Interviewer: The target is a HEAT repeat domain-containing protein from Weeksellaceae: MLWMRKDILKNYITSNFNKMNKIFSQETINSIKNRDTKDIIDNFLHATHDMPRSHAAILIGLRINNDYQKYSKLLLEEMAKKIHFQNVRLGIKSAWTVAISAIENLNPTDYFKIKNEFDKWDEEERKNLLEWLRHHPEHCKILKEGKV

The starting minibinder is: MKKGIEKEIRKLFMEEADKVLDKLEKEELSPDELAEEFAKVLDEIYEKYKDLIDPEELRDLLRDFMRAVEEAVYYQAYYREGRRR

Folding the sequences together gives this model.
């Protein structure tokens, strides 16, 4: 058949309705952790749609200590890129996931760099992310713990 | 009840999801196109219910539905065990 059977996909969608505590399921996070970083950057970071871009942003953050200077700089640069605001569906933009990955994984001494990039976003976009995070503190540990 | 409206939305979404998945069986949709068809369903649900539920709460609920859909679609397409290498 095609890349996937209808009944399997429907069952997986239904299962996801019942267990989403993070942006991605634990199965997806575990699978991303096994992918080669260069492959994910080359193929997903600037994909046409926001979910593959978001997966790449998460992986870069998870592996930030493999090359902190390179990956922290990459996340900050990605926050400024127009592509992360494009081809967005009703849900989560990859710009939001890039910002969340930076917030969760950069050293606190570099947080001012995140703020500098975030402050350049359109006011409505900044408001929308902060409002979403207020309702979903599980998606950003720093906000859940009461940091600004 | 608020539970009653959410149950209605879930039921409606699953009914429309069957129709979207029937298109997939006809071999016409890439993963990106499939996710877009689900997004269109959720936009229609938003328009139907926006006057019955606070629009911000409705958007949050539908974002959760869209996240569940995209997780399933893109995991099956790109991240399943046979694709992680």
């Amino acid at each position: 058949m095609l890349w996937m059977r209808k009944d399997i996909l429907k069952n997986y969608i239904t299962s996801n309705f019942n267990k989403m505590n993070k942006i991605f399921s634990q199965e997806t996070i575990n699978s991303i952790k096994n992918r080669d970083t260069k492959d994910i950057i080359d193929n997903f970071l600037h994909a046409t749609h926001d979910m593959p871009r978001s997966h790449a942003a998460i992986l870069i953050g998870l592996r930030i200590n493999n090359d902190y200077q390179k990956y922290s700089k990459l996340l900050l640069e990605e926050m400024a890129k127009k592509i992360h605001f494009q081809n967005v569906r009703l849900g989560i933009k990859s710009a939001w996931t890039v910002a969340i990955s930076a917030i969760e994984n950069l050293n606190p001494t570099d947080y001012f760099k995140i703020k500098n990039e975030f402050d350049k976003w359109d006011e409505e976009e900044r408001k929308n992310l902060l409002e979403w995070l207020r309702h979903h503190p599980e998606h950003c540990k720093i906000l859940k713990e009461g940091k600004v | 009840m608020k539970k009653g409206i959410e149950k209605e939305i879930r039921k409606l979404f699953m009914e429309e999801a069957d129709k979207v998945l029937d298109k997939l069986e006809k071999e016409e949709l890439s993963p990106d196109e499939l996710a877009e068809e689900f997004a269109k369903v959720l936009d229609e649900i938003y328009e139907k219910y926006k006057d019955l539920i606070d629009p911000e709460e409705l958007r949050d609920l539908l974002r959760d539905f869209m996240r569940a859909v995209e997780e399933a679609v893109y995991y099956q397409a790109y991240y399943r065990e046979g694709r992680r290498r």

Designer: Every structure, and every gain or loss in binding, is a computational estimate rather than a measurement.

Interviewer: The first round makes Q76M and Y79S in the binder's third helix. Is this variant predicted to bind more tightly or more loosely than the start?

Designer: The start has no reliable placement on the target, so the old contacts are unknown. The variant is predicted to bind more tightly and becomes the parent sequence. M76 nestles against target M4, I8, L9 and Y12, while S79 only grazes target S31. Methionine plausibly suits that greasy patch better than polar glutamine, though the two mutations share the credit.

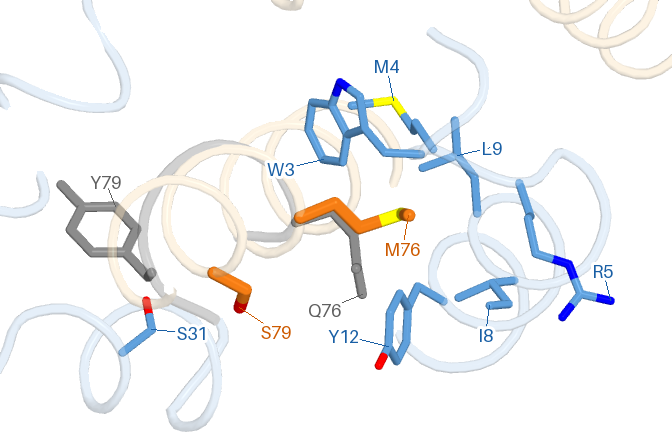
Q76M and Y79S, with old side chains gray, new ones orange, and target residues including M4, I8, L9, Y12 and S31 blue. In every panel, a dashed line is a polar contact in that particular model; the text follows the consensus of the predictions, so the two can differ.

Interviewer: Relative to the parent sequence, is R10K with R67D modelled as a tighter or a looser binder?

Designer: R10, in the first helix, rests on target F17. R67, in the third, hydrogen-bonds to the backbone of target M20 and K22 and touches I23 and I92. The prediction is far looser, with no dependable pose, so both are dropped. A short, acidic aspartate probably cannot replace arginine's contacts, but R10K may contribute.

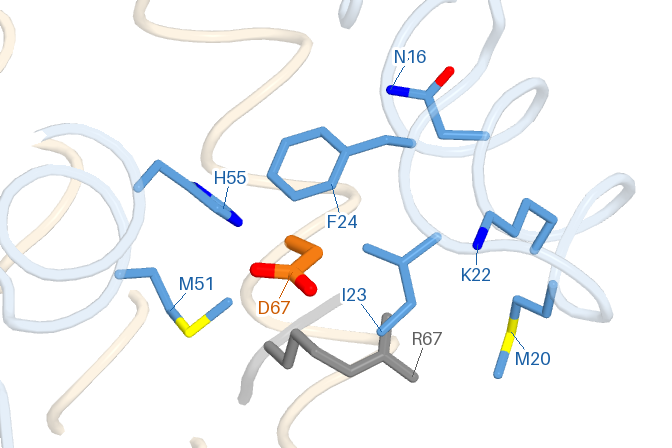
R67D beside target M20, K22, I23 and F24.

Interviewer: Next come L34A, M66Y, E71D and Y75Q. Is my colleague right that predicted binding is poorer?

Designer: L34, in the second helix, brushes target M4 and L9. In the third, M66 lies against target R89 and L90, E71 hydrogen-bonds to target S25, T28 and H55, and Y75 covers target Y12, E27, T28 and S31. Yes, predicted binding is far poorer, and the parent sequence stays. No clear pose remains, and no single mutation can be blamed.

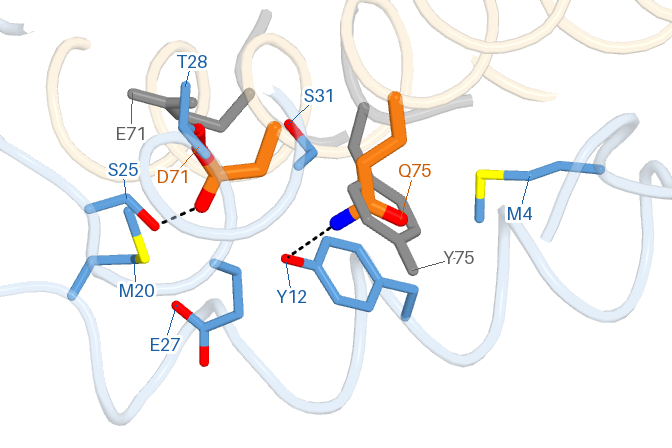
E71D and Y75Q with target Y12, S25, E27, T28 and S31.

Interviewer: With L34F and F38Y, both in the second helix, is it expected to bind more tightly or more loosely?

Designer: L34 skims target M4 and L9, and F38 leans on target I13. Much more loosely, by the prediction, so neither is kept. The binder has no convincing placement. Extra bulk or a new hydroxyl may fit poorly beside these nonpolar residues.

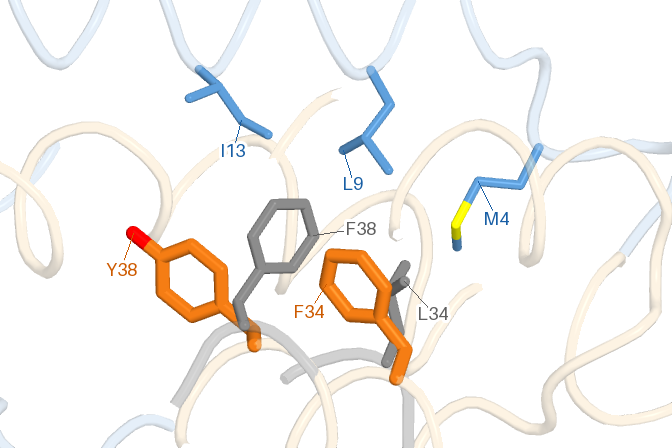
L34F and F38Y laid onto the earlier design's pose, near target M4, L9 and I13.

Interviewer: Against the parent sequence, is D60K computed to be tighter or looser?

Designer: D60, in the third helix, hydrogen-bonds to target H136. The variant is modelled as looser and is set aside. The bond disappears and K60 sits near target R134, so repulsion between positive charges may add to the loss.

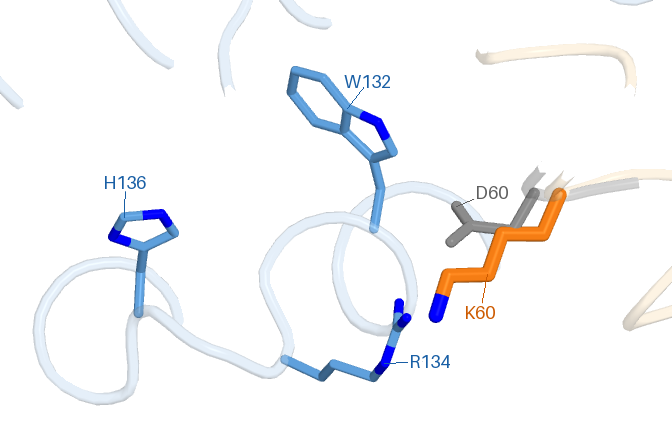
D60K with target W132, R134 and H136.

Interviewer: Is it true, as my colleague thinks, that A39E is predicted to bind more poorly?

Designer: A39, in the second helix, touches target R89. No, it is predicted to bind far more strongly, and A39E joins the parent sequence. E39 forms a salt bridge with target R89 and hydrogen-bonds to the backbone of R89 and L90, while binder E71 gains contact with target M51. Glutamate's reach and negative charge probably turn a simple touch into an anchor.

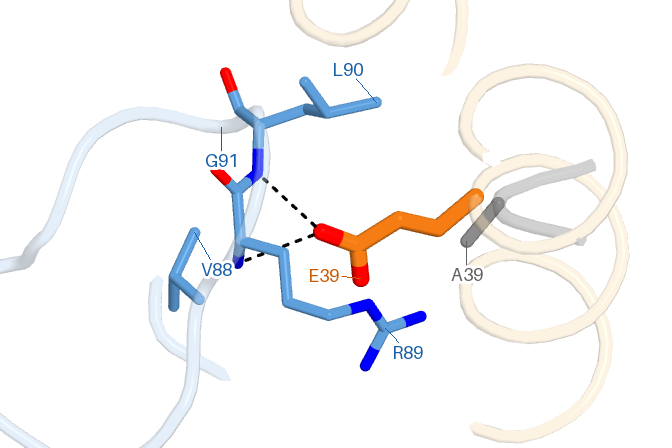
A39E with target V88, R89, L90 and G91.

Interviewer: With F65M and R67M in the third helix, is it predicted to bind more tightly or more loosely?

Designer: F65 sits on target F17, and R67 bonds to the backbone of target K22 and I23. More tightly, as modelled, and both carry forward. M65 reaches target F17 and M20, while M67 gives up the backbone bonds and lies against target I23, F24 and I92. Other packing shifts too, with binder A68 meeting target M20. Flexible methionines may mould well to this hydrophobic surface, though neither is tested alone.

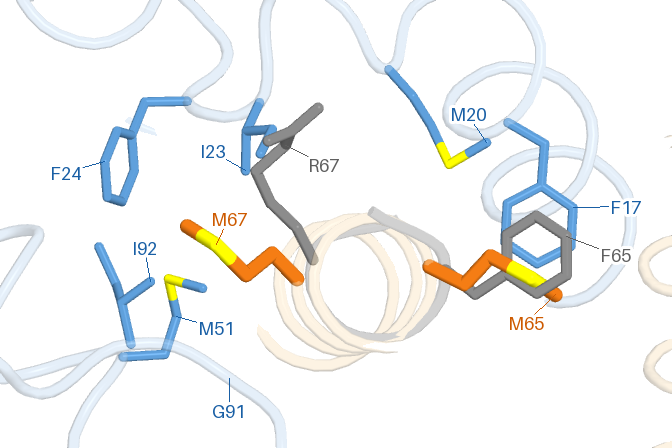
F65M and R67M with target F17, M20, I23, F24 and I92.

Interviewer: Relative to this new parent sequence, is D60K modelled as tighter or looser?

Designer: Here D60 only grazes target W132, H135 and H136. The computed result is far looser, and the mutation is discarded. K60 finds no lasting partner, and binder E70 and E71 lose hydrogen bonds to target H49 and S25, respectively. Lysine again seems unsuited here, although D60's faint contacts do not explain so large a drop.

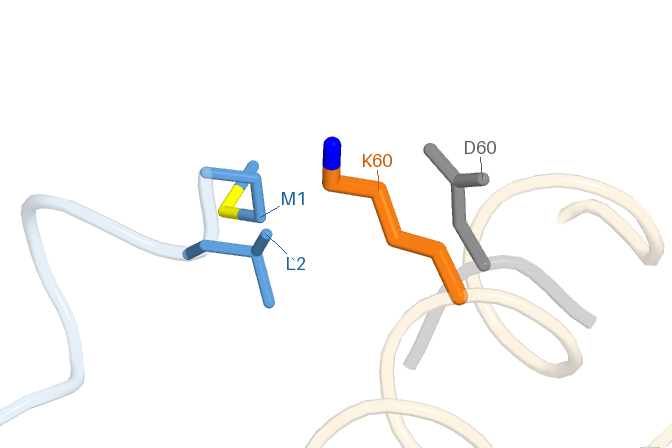
D60K, with the old binder laid onto the new pose, and target M1 and L2.

Interviewer: My colleague thinks predicted binding is poorer for D18T with E25Q, in the first helix. Is that so?

Designer: D18 makes a salt bridge with target K10, while E25 has no consistent partner. Yes, predicted binding is far poorer, so neither is retained. The pose becomes uncertain. Losing the bridge is a plausible cause, but two negative charges vanish together.

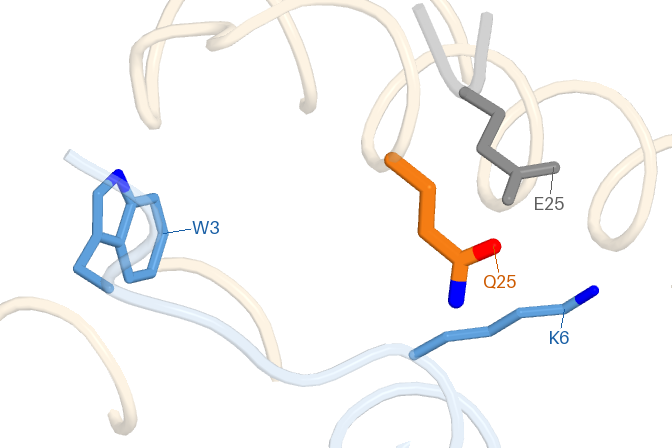
E25Q with target W3 and K6.

Interviewer: Is E71Q with Y75G expected to bind more tightly or more loosely?

Designer: E71 hydrogen-bonds to target S25, T28 and H55, and Y75 spreads over target Y12, E27, T28 and S31. More loosely, the prediction says, and the parent sequence stands. Q71 bonds to the target backbone from K22 to S25 but loses H55, while G75 hardly reaches anything. The missing charge, the missing ring and glycine's tendency to weaken helices could all matter.

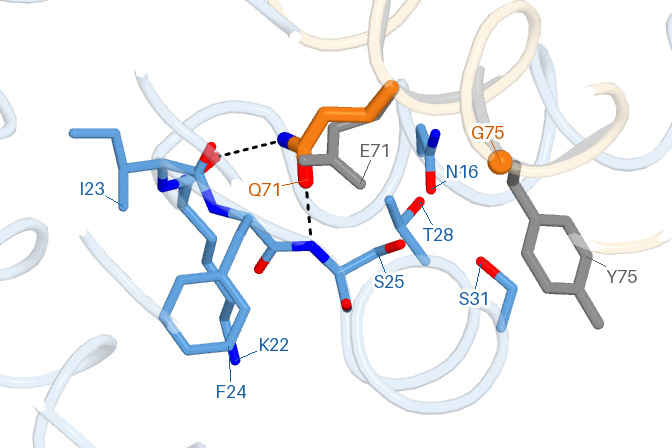
E71Q and Y75G with target K22, I23, F24, S25, T28 and S31.

Interviewer: Compared with the parent sequence, is the combination of E39N, E71Q, Y78F and E81Q computed to be tighter or looser?

Designer: E39 pairs with target R89, and E71 bonds to target S25, T28 and H55. Y78, in the third helix, contacts target T28, I32 and F44 and hydrogen-bonds to H55. E81, in a loop, brushes target R35. The prediction is far looser, and all four are dropped. No trustworthy pose emerges, perhaps because several polar anchors weaken at once.

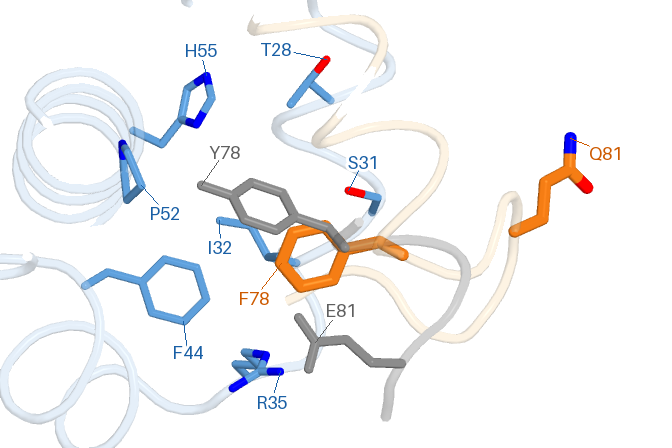
Y78F and E81Q laid onto the earlier design's pose, with target T28, I32, R35, F44 and H55.

Interviewer: Now M66K, M67R, E71D and S79Y, all in the third helix. Is modelled binding poorer, as my colleague suspects?

Designer: M66 touches target L90 and G91, and M67 target I23, F24 and I92. E71 bonds to target S25, T28 and H55, and S79 skims target S31. No, predicted binding is stronger, and all four enter the parent sequence.

K66 keeps methionine's contacts, and R67 bonds to the backbone of target M20 and I23. D71 keeps glutamate's hydrogen-bond partners and adds target N16. Y79 settles against target T28, I32, F44 and H55, the site binder Y78 held, while Y78 gains a backbone bond to target R35. The richer hydrogen bonding may explain the gain, but no mutation is isolated. E71D also appears in a losing combination, so a group's outcome is no verdict on each member.

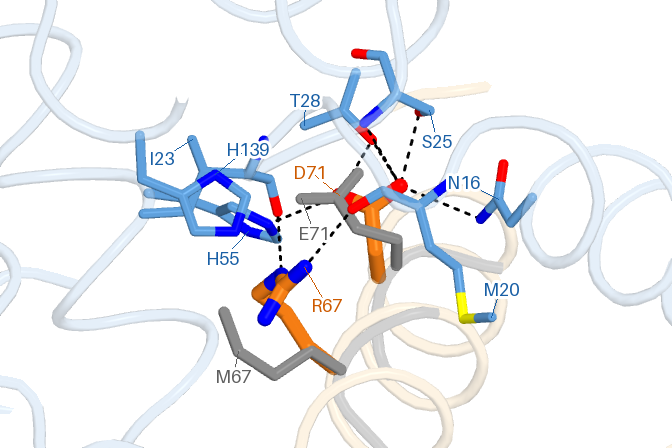
E71D and M67R with target N16, M20, I23, S25, T28 and H55.

Interviewer: Is M76I predicted to bind more tightly or more loosely?

Designer: M76 lies among target W3, M4, R5, I8, L9 and Y12. Much more loosely, as modelled, so methionine stays. I76 keeps those neighbours except R5, but binder R63 loses target I92 and binder R67 loses its bond to target M20. Isoleucine is shorter and branches near the backbone, which may shift how the whole helix sits.

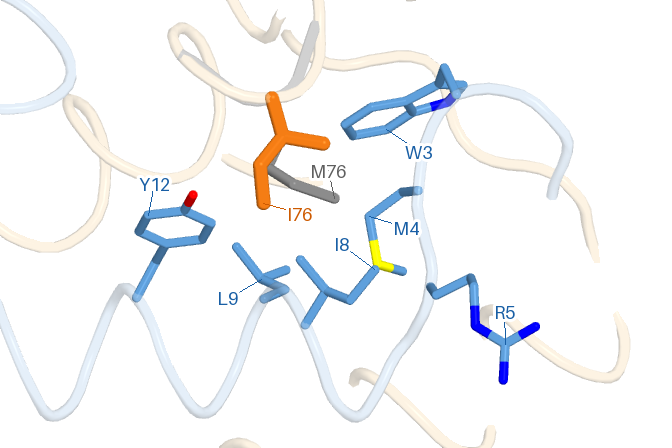
M76I with target W3, M4, R5, I8, L9 and Y12.

Interviewer: Relative to the parent sequence, is D18Q expected to be tighter or looser?

Designer: D18 rests against target K10 in a salt bridge. The computed estimate is far looser, and D18 stays. Q18 manages only a hydrogen bond to that lysine, and binder M65 and R67 lose contact with target M20. A new bridge from binder E25 to target K6 does not compensate, suggesting that the charge at position 18 matters.

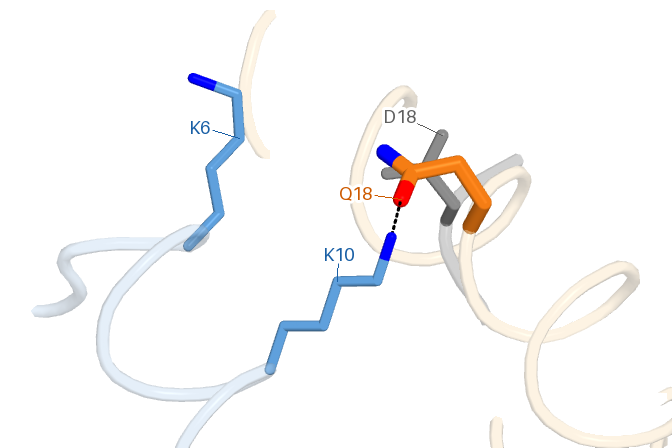
D18Q with target K6 and K10.

Interviewer: Is my colleague right that D18L with D22Q is predicted to bind more poorly?

Designer: These first-helix aspartates form salt bridges with target K10 and K6, respectively. Yes, computed binding is far poorer, and neither mutation is kept. L18 still touches target K10 and Q22 scarcely meets K6, but both bridges are gone, even as binder E25 picks up target K6. Packing alone apparently cannot replace the charge pairing.

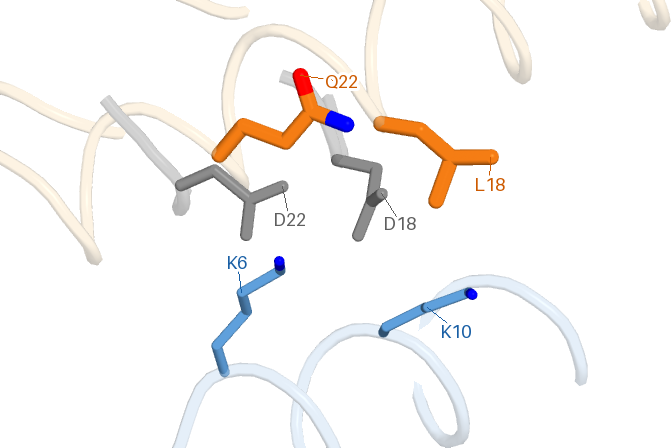
D18L and D22Q with target K6 and K10.

Interviewer: With E36D, R67N, D71Q and R83Y, is it expected to bind more tightly or more loosely?

Designer: E36, in the second helix, bridges to target R89. R67 bonds to the backbone of target M20 and I23, D71 bonds to target N16, S25, T28 and H55, and R83, in a loop, has no regular partner. Far more loosely, by the prediction, so the parent sequence is unchanged. D36 keeps the bridge and Y83 finds target W3, but N67 merely brushes target L90 and G91, and Q71 bonds only to the backbone of target I23 and S25. Positions 67 and 71 are the likeliest causes, though neither is isolated.

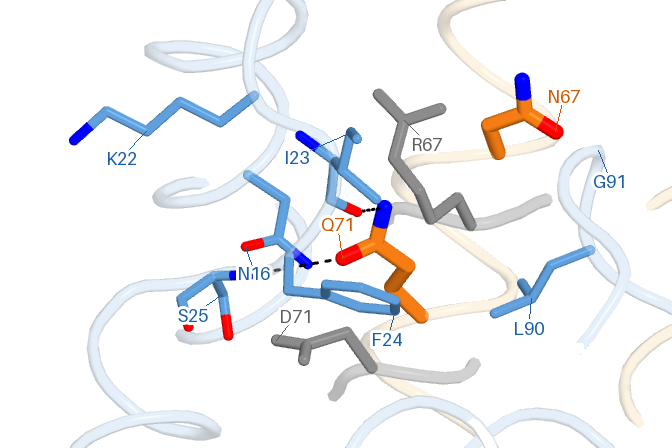
D71Q and R67N with target N16, I23, S25, L90 and G91.

Interviewer: Which design is best overall?

Designer: The one from round twelve, predicted to bind far better than the start, with a confidently modelled interface. It carries A39E, F65M, M66K, E71D and Q76M, with R67 and Y79 back as they began.

Its sequence is: MKKGIEKEIRKLFMEEADKVLDKLEKEELSPDELAEEFEKVLDEIYEKYKDLIDPEELRDLLRDMKRAVEDAVYYMAYYREGRRR

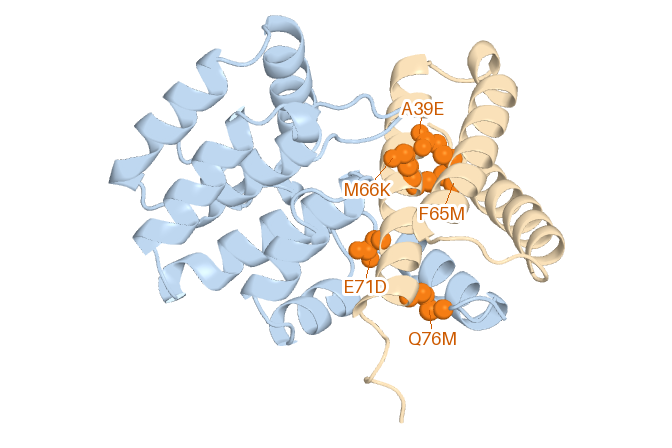
The whole final complex, with the target pale blue, the binder pale orange, and side chains that differ from the start as orange spheres.

Interviewer: What does this target want from a binder?

Designer: The predictions favor acidic residues facing its positive ones, and flexible nonpolar residues on its greasy patches. Single mutations give the clearest support to binder E39 against target R89, binder D18 against target K10, and binder M76 in the patch around target M4, I8, L9 and Y12.

With less certainty, since the evidence comes from combinations, they favor an acid at binder position 71 for target S25, T28 and H55, another at 22 for target K6, and methionine at 65 for target F17 and M20. They also favor a long arginine or methionine at 67 beside target I23, tyrosine at 75 over target Y12, and a tyrosine from 78 or 79 against target I32, F44 and H55.

They disfavor lysine at binder position 60, isoleucine at 76 and neutral replacements for D18. Every combination with a short polar residue at 67 or glutamine at 71 is also predicted to bind more weakly.